# Nanobody swaps against a Micrococcales UGSC family (seleno)protein

Target sequence: MTAGILDPTISRSSTITTSDTRGTTIGTGTAPTGSPRVPELAGLRVGLLENTKRHAAEVLDAVGAALVEQQAEQPAGRRPIELVRLTKQNFAMPLEGELVERVVRDCDVVVIGVGDCGSCSAAAVADGIALEARGLPVAVVCTEAFDVTSRAMARLKGQSGFPYLLMPHPIANLTPDGIAERGRDLAARIGAHLTGAAA

Starting nanobody (numbered sequentially along the chain): QVQLQESGGGLVQPGGSLRLSCAASGTTIRRNRMGWYRQAPGKERELVASIMAEGYTYYAESVEGRFTISRDNVKNTLYLQMNSLKPEDTAMYYCRDLTTDSWGQGTQVTVSS

Folding the sequences together gives this model.
């Protein structure tokens, strides 16, 4: 038996397939990493972490509104979803330590977006990986045009299978109706992703 | 400074039971995301069970139905009740506070005849 020594304080890379979010392991290059999903969003604080890109806050607000609306279709007596709005200071840089701790403290799950450029899509993925390592289920939203940079960052962080969501590009030119439509479309996929359910 | 101290490991026969404890200081675990991890010889560390801020629990498939995670907010202590133990449950078990990103030093569980 050749024993590798795993330092409990060091997160090791692993690979997540599109359907493999159930167990989290620490290791080299093969196992999923995300945190366990929640069974439902009812009663949870849902972070909306926008990155200051044009319309990013509005898209995430539309997602939040749609998630709240979806909960209204549930039996009475469920506790309400609480939306927690957060803004990055710099879309091209990783979350700063103070903001990371704020997110981890104040949110039960987080939606990060929108990665609609090379640096911001890479940063969004890196932020998602960092927050997932703190036990926070995260949905990272990037646009289709930046799938390559998003995958590249996941690979650089040793999590080539890190699941992020893609929405149509661009978002900067969306009308209010277009934003609302994107929010509704995303909310079902985000809800399924955070809960491990089929949309 | 957050400190996590595991206890309750030991040697037990197959089919036996153990209860692991993780006493926390320097933080209040009531709403923290807490987890038990294990590492068997020659294998990678894996999440065994976790409890989320709202009390939702998760179990790895290999232990579901046999293990129960819980916490006592008065004693500020996380527990793992392990029943119907099997030789493949032999591992070093670690407590982790994912909210503060803190780990315990681990407690050994050995299931052997």
């Amino acid at each position: 038996m050749t024993a590798g020594i795993l330092d409990p304080t060091i997160s090791r890379s692993s690979t997540i397939t599109t359907s493999d979010t159930r167990g989290t392991t620490i290791g080299t290059g093969t196992a999923p990493t995300g945190s366990p999903r929640v069974p439902e969003l009812a009663g949870l604080r849902v972070g909306l972490l926008e990155n200051t890109k044009r319309h990013a806050a509005e898209v995430l607000d539309a997602v939040g509104a749609a998630l709240v609306e979806q909960q209204a279709e549930q039996p009475a007596g469920r506790r309400p979803i609480e939306l927690v709005r957060l803004t990055k200071q710099n879309f091209a840089m990783p979350l700063e330590g103070e903001l990371v701790e704020r997110v981890v403290r104040d949110c039960d799950v987080v939606v990060i977006g929108v990665g609609d450029c090379g640096s911001c899509s890479a940063a969004a993925v890196a932020d998602g990986i960092a927050l997932e390592a703190r036990g926070l289920p995260v949905a990272v939203v990037c646009t289709e045009a930046f799938d390559v940079t998003s995958r590249a960052m996941a690979r650089l962080k040793g999590q080539s299978g890190f699941p992020y969501l893609l929405m149509p590009h661009p978002i900067a030119n969306l009308t209010p109706d277009g934003i609302a439509e994107r929010g509704r479309d995303l909310a079902a996929r985000i809800g399924a992703h955070l809960t491990g359910a089929a949309a | 400074q957050v400190q996590l101290q595991e206890s309750g490991g030991g040697l037990v026969q197959p089919g036996g039971s153990l209860r692991l404890s993780c006493a926390a200081s320097g933080t209040t675990i009531r709403r923290n995301r807490m987890g038990w991890y294990r590492q068997a010889p020659g294998k990678e560390r894996e999440l065994v069970a976790s409890i989320m801020a709202e009390g939702y629990t998760y179990y790895a498939e290999s232990v579901e139905g046999r293990f129960t995670i819980s916490r006592d907010n008065v004693k500020n202590t996380l527990y793992l009740q392990m029943n119907s133990l099997k030789p493949e449950d032999t591992a070093m078990y670690y407590c982790r506070d994912l909210t503060t990103d803190s780990w315990g030093q681990g407690t050994q569980v050995t299931v052997s005849s």

All structures and outcomes here are model predictions, and none has been tested by experiment.

## E54->H

The binder's E54, in CDR2, lay against target L44 and near the like charge of target D108. Summary for E54->H: a predicted improvement over the starting design. The pose shifted, and histidine packed on both L44 and D108, probably helped by the removal of charge repulsion. This candidate became the template, the best design so far and the basis for further swaps.

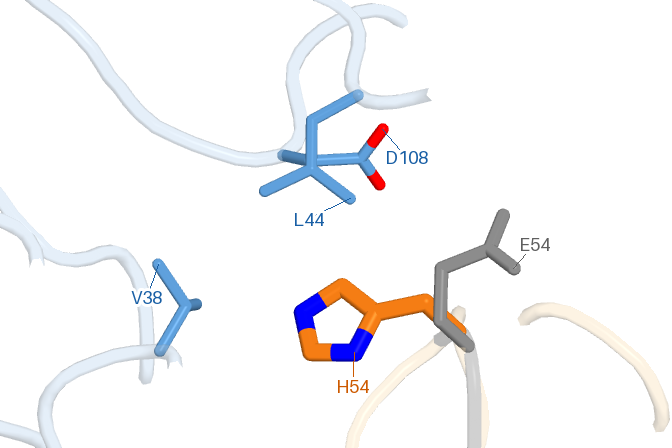
E54->H beside target V38, L44 and D108, with the old side chain gray, the new one orange and target residues blue. Only one of the repeated predictions is pictured each time, with dashes for its possible hydrogen bonds; only those that persist from model to model count as bonds in the text.

## R33->A

R33, in CDR1, hydrogen-bonded to the backbone of target V104 and R134 and packed on V104, G135 and L136. By the model's reckoning, the R33->A variant was a far weaker binder than the template. It could not be placed with confidence, likely because a methyl group cannot replace arginine's reach and hydrogen-bond donors.

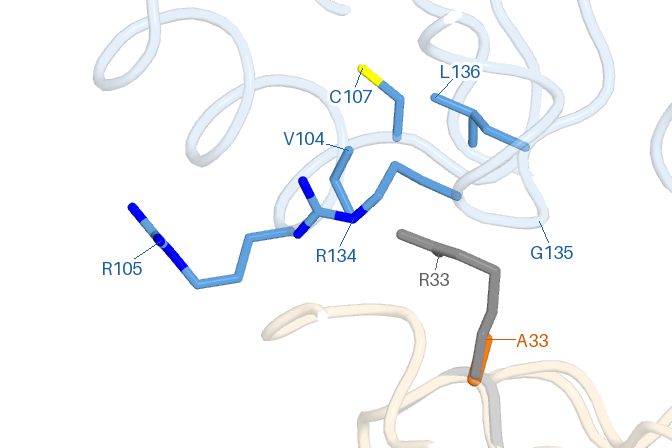
R33->A with target V104, R134, G135 and L136.

## L98->D

L98, in CDR3, rested on target R134 and made a backbone hydrogen bond with it. L98->D left the predicted hold on the target looser. In a shifted pose, aspartate kept that bond but packed on G135 instead, while binder H54 traded its D108 contact for a hydrogen bond to the target's G43 backbone. Leucine's nonpolar fit against R134 may have mattered more than an opposite charge.

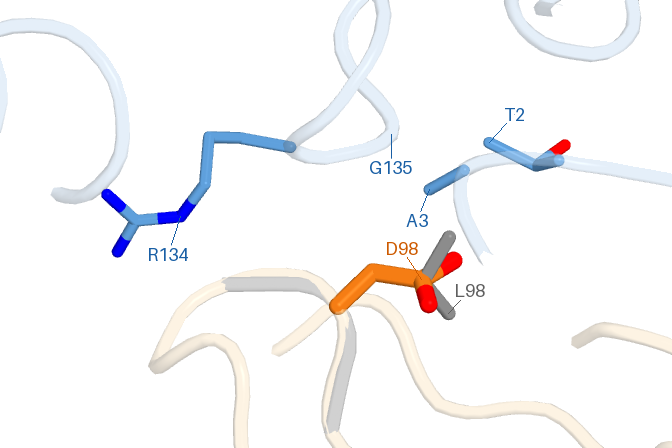
L98->D with target R134 and G135.

## Y56->R

In the template, Y56 of CDR2 lay on target V38 and P39. As for Y56->R, the binder was predicted to bind far worse. No reliable pose emerged. A flexible, charged side chain was probably a poor substitute for a ring on this nonpolar stretch of loop.

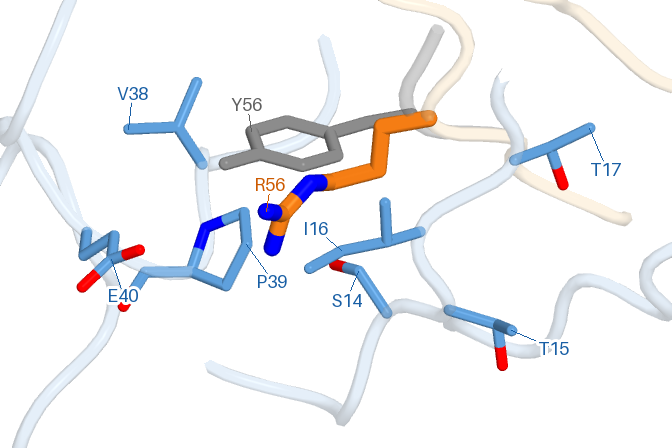
Y56->R with target V38, P39 and E40.

## L98->E

This candidate put glutamate in place of the leucine lying on target R134. Summary for L98->E: a large predicted setback. The model settled on no convincing arrangement, suggesting that a longer acid could not stand in for leucine's packing either.

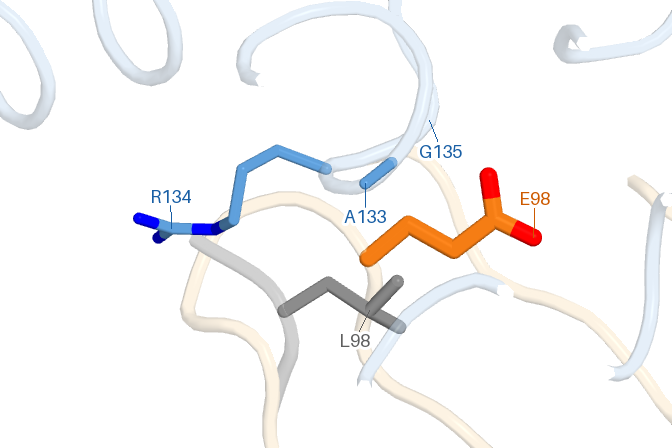
L98->E with target A133, R134 and G135.

## Y56->N

Asparagine replaced the tyrosine covering target V38 and P39. The model rated the Y56->N variant a much weaker binder than the template. Its placement was uncertain, and the small polar amide presumably lacked the broad face needed to cover valine and proline.

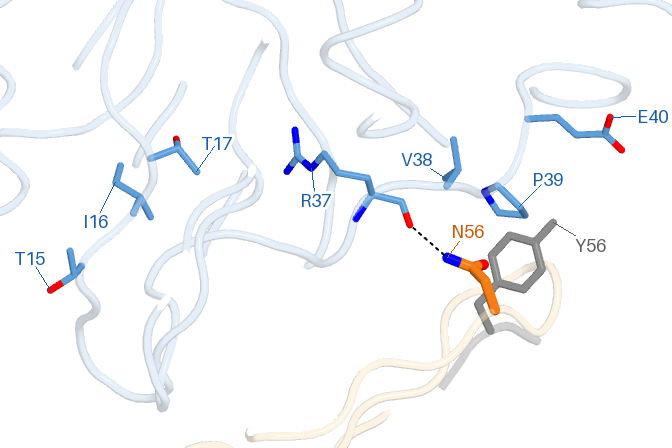
Y56->N with target V38, P39 and E40.

## Y58->S

Y58, in CDR2, touched target A31 and P36. Y58->S left the predicted hold about as it was. The binder took a different pose, with serine still on P36 and hydrogen-bonded to target T18. The ring seemed dispensable, though the new pose complicated that reading. The template kept Y58.

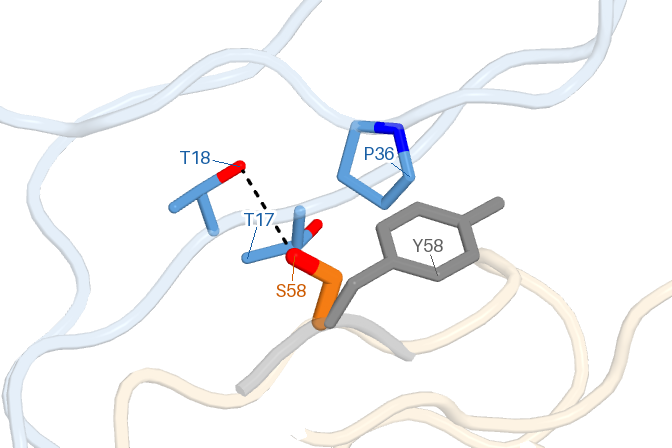
Y58->S with target T17, T18 and P36.

## G55->R

G55, in CDR2, had no lasting contact with the target. With G55->R, the binder ended up binding better in the prediction. It adopted a different pose, in which arginine hydrogen-bonded to the backbone of target A42. The long side chain probably helped by reaching a loop that glycine could not engage. The swap joined H54 in the template.

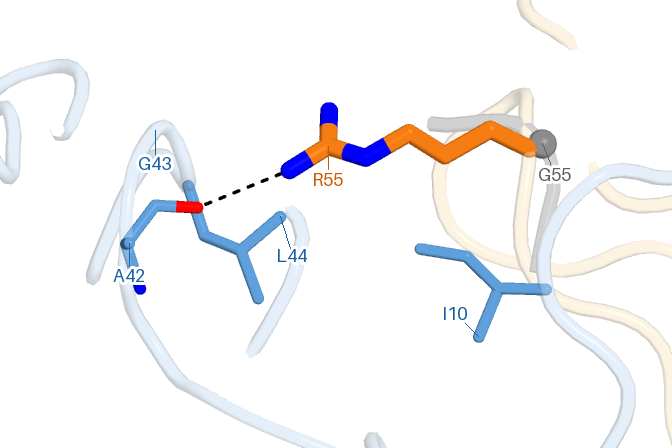
G55->R with target A42, G43 and L44.

## L98->I

In the updated template, L98 kept its backbone hydrogen bond with target R134 and packed on both R134 and G135. Summary for L98->I: a major predicted setback. No dependable pose was found. Isoleucine is just as hydrophobic but branches closer to the backbone, so shape appeared to matter here.

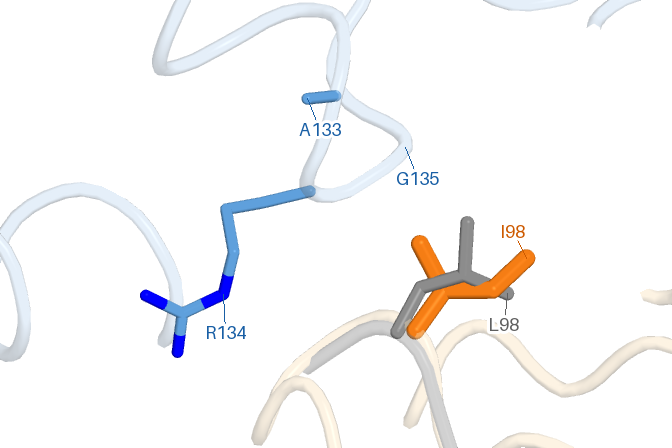
L98->I with target A133, R134 and G135.

## S50->L

S50, in CDR2, only grazed target P36. By the model's reckoning, the S50->L variant was about as good a binder as the template. Leucine packed on P36 in a shifted pose, so there seemed to be room for a nonpolar group but little to gain from it. S50 stayed.

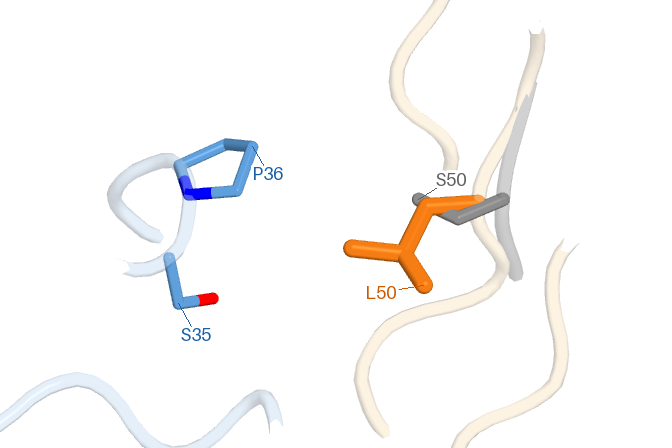
S50->L with target S35 and P36.

## R33->W

R33 was still hydrogen-bonding to the backbone of target V104 and R134 and lying on G135 and L136. R33->W left the predicted hold far looser. The model could not position the binder reliably. Tryptophan offered bulk, but its rigid ring likely could not reproduce arginine's bonds to the backbone.

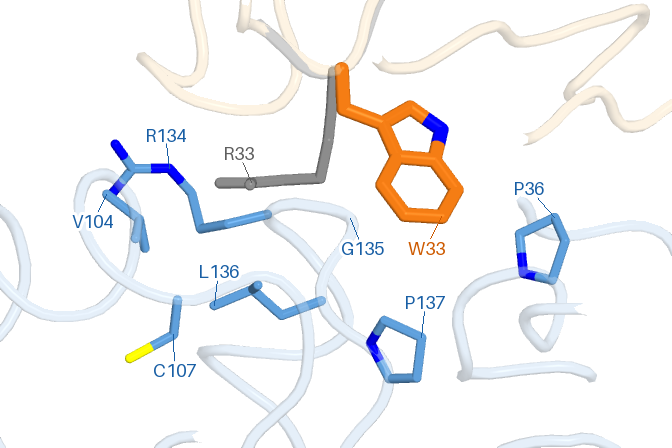
R33->W with target V104, R134, G135 and L136.

## L98->E with R55 present

Glutamate again replaced L98, this time in the template where leucine contacted both target R134 and G135. As for this L98->E candidate, predicted binding was much worse. It again lacked a trustworthy pose, so the acid's apparent mismatch persisted after the CDR2 change.

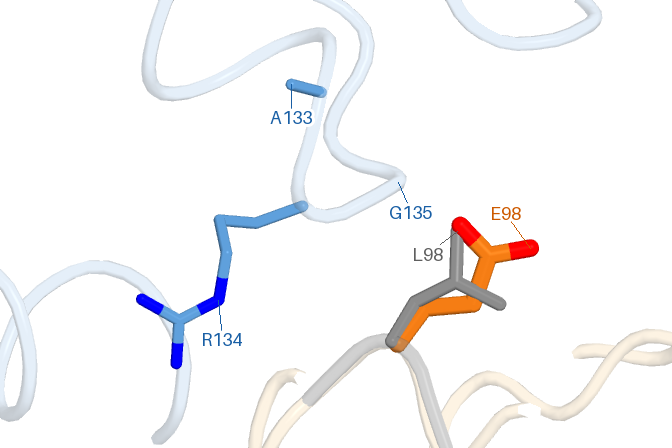
L98->E with target A133, R134 and G135.

## R33->S

Serine replaced the arginine that bridged the backbone of target V104 and R134. Summary for R33->S: a large setback in predicted binding. No clear pose resulted. Serine can donate a hydrogen bond but was probably too short. Together with alanine and tryptophan, it pointed to a need for arginine's length and charged tip.

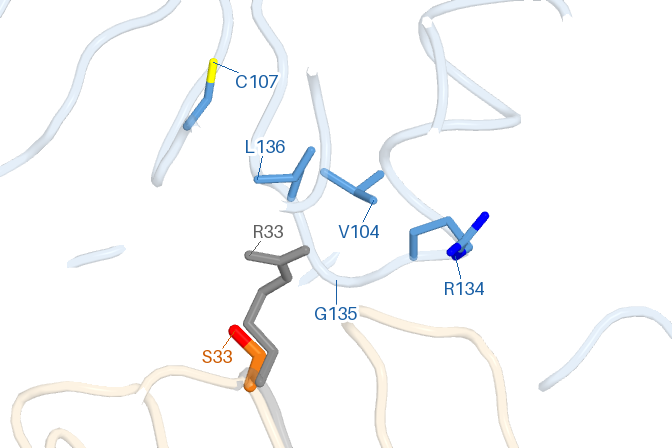
R33->S with target V104, R134, G135 and L136.

## S50->D

This swap put an acid where S50 lightly brushed target P36. The model judged the S50->D variant a far weaker binder than the template. It had no credible placement. Since leucine was tolerated, the likely problem was the cost of burying a charge beside proline, rather than size.

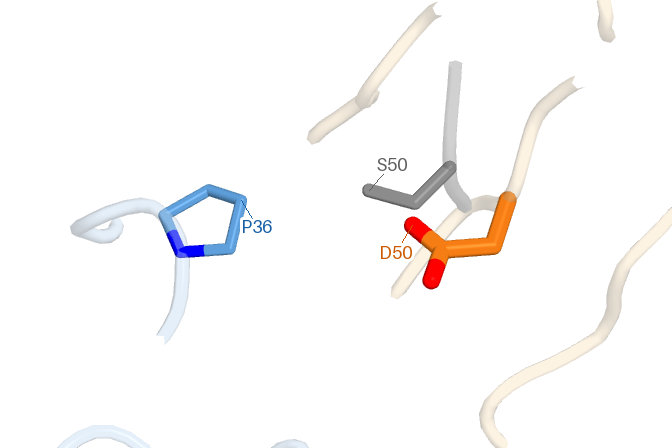
S50->D with target P36.

## Y56->F

Y56 now packed on target V38, P39 and L44. Y56->F left the predicted hold tighter. The pose shifted, and phenylalanine covered the same residues. The contacts alone did not explain the gain, but a ring without a hydroxyl may suit this nonpolar patch, consistent with the losses for arginine and asparagine. F56 entered the template alongside H54 and R55.

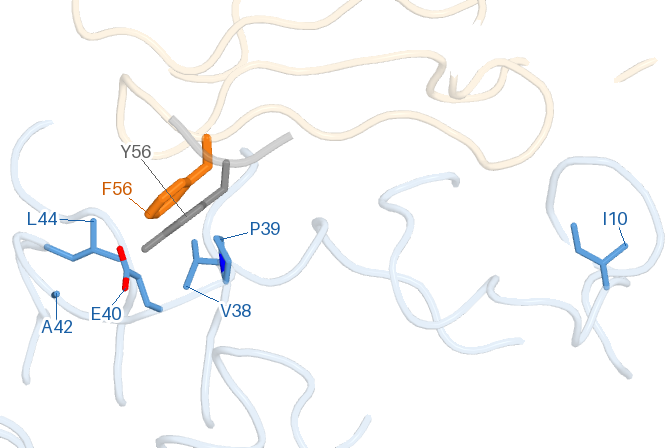
Y56->F with target V38, P39 and L44.

## A53->R

A53, in CDR2, sat against target D108. With A53->R, the binder ended up binding worse in the model. Arginine formed a salt bridge with D108 but also pressed against the positive target R45. As the pose shifted, binder M52 moved from P36 to V38, and binder R55 lost its hydrogen bond to A42 while moving away from the like charge of target R79. Repulsion from R45 and the lost bond probably outweighed the gains.

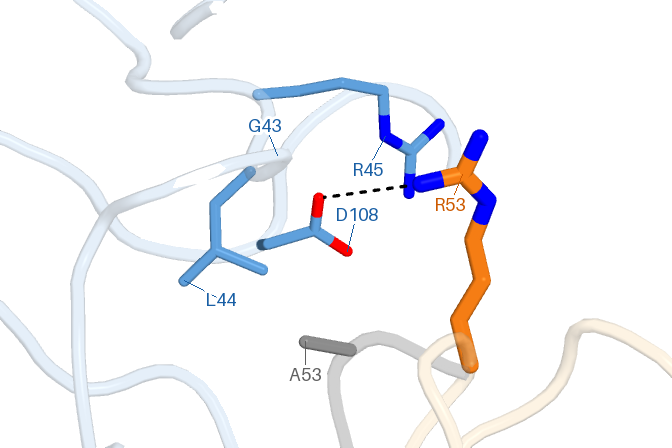
A53->R with target L44, R45 and D108.

## L98->Y

Tyrosine replaced the leucine packed on target R134 and G135. Summary for L98->Y: a large predicted setback. The pose shifted, yet the packing and the backbone hydrogen bond to R134 remained, so the contacts did not account for the drop. Given the other swaps here, a close fit to leucine's shape was the plausible reading.

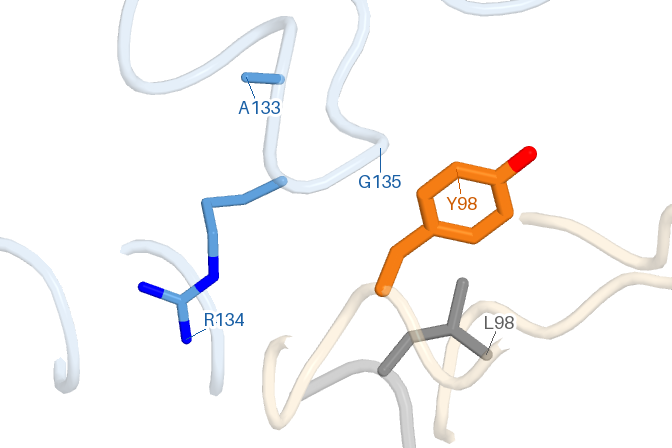
L98->Y with target A133, R134 and G135.

## Y58->R

Y58 rested on target P36 in this template. By the model's reckoning, the Y58->R variant was a much weaker binder. In a shifted pose, arginine lay on target T24 and I26 instead. Binder R33 gained packing on V104, but M52 lost P36 and L98 lost G135. The tolerated serine had stayed on P36, so leaving that proline may have been the cost.

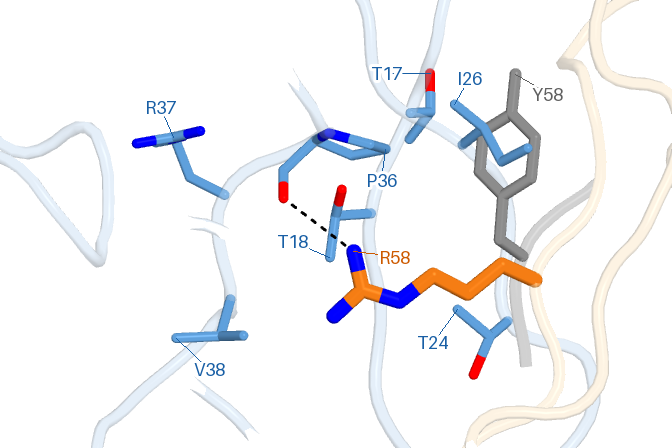
Y58->R with target T24, I26 and P36.

## The final design

The best design carried E54->H, G55->R and Y56->F, all in CDR2. It was predicted to bind far better than the start, with moderate confidence in the modelled interface.

Final sequence: QVQLQESGGGLVQPGGSLRLSCAASGTTIRRNRMGWYRQAPGKERELVASIMAHRFTYYAESVEGRFTISRDNVKNTLYLQMNSLKPEDTAMYYCRDLTTDSWGQGTQVTVSS

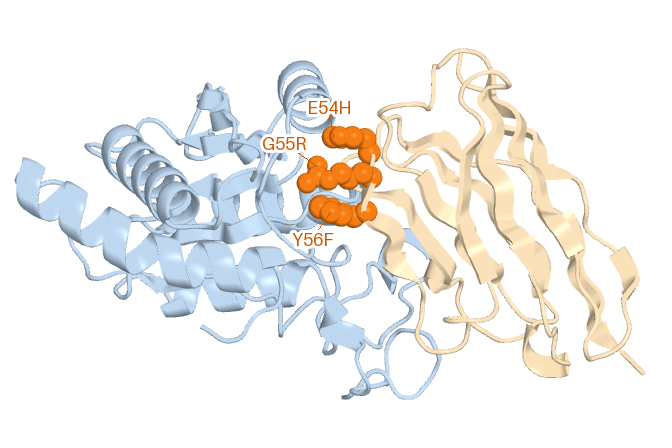
The final complex, with the target pale blue, the binder pale orange and the side chains changed from the start as orange spheres.

## What the predictions favor for this target

Around the target's helical V104, A133 and R134 and the adjoining loop, the predictions favored keeping binder R33 for its long reach to the backbone and L98 for its fit on R134 and G135. Every replacement at either position, even isoleucine for leucine, lowered predicted binding. Binder R96, T99 and D101 also contacted this region but were never varied.

On the target's V38, P39 and L44 patch, the model preferred an aromatic ring at binder position 56, with phenylalanine ahead of tyrosine. It favored arginine over glycine at 55, which in the final model bonded to the A42 backbone and formed a salt bridge with target E40, despite lying close to R79. Near target D108, it preferred alanine to arginine at 53 and histidine to glutamate at 54. H54 had no steady contact in the final model, so removing the acid may have been its main contribution.

Around target P36, uncharged side chains were tolerated: serine or leucine at binder position 50, and tyrosine or serine at 58. The predictions argued against aspartate at 50, arginine at 58, and trading a well-fitted nonpolar side chain for a charged one merely because an opposite charge lay nearby.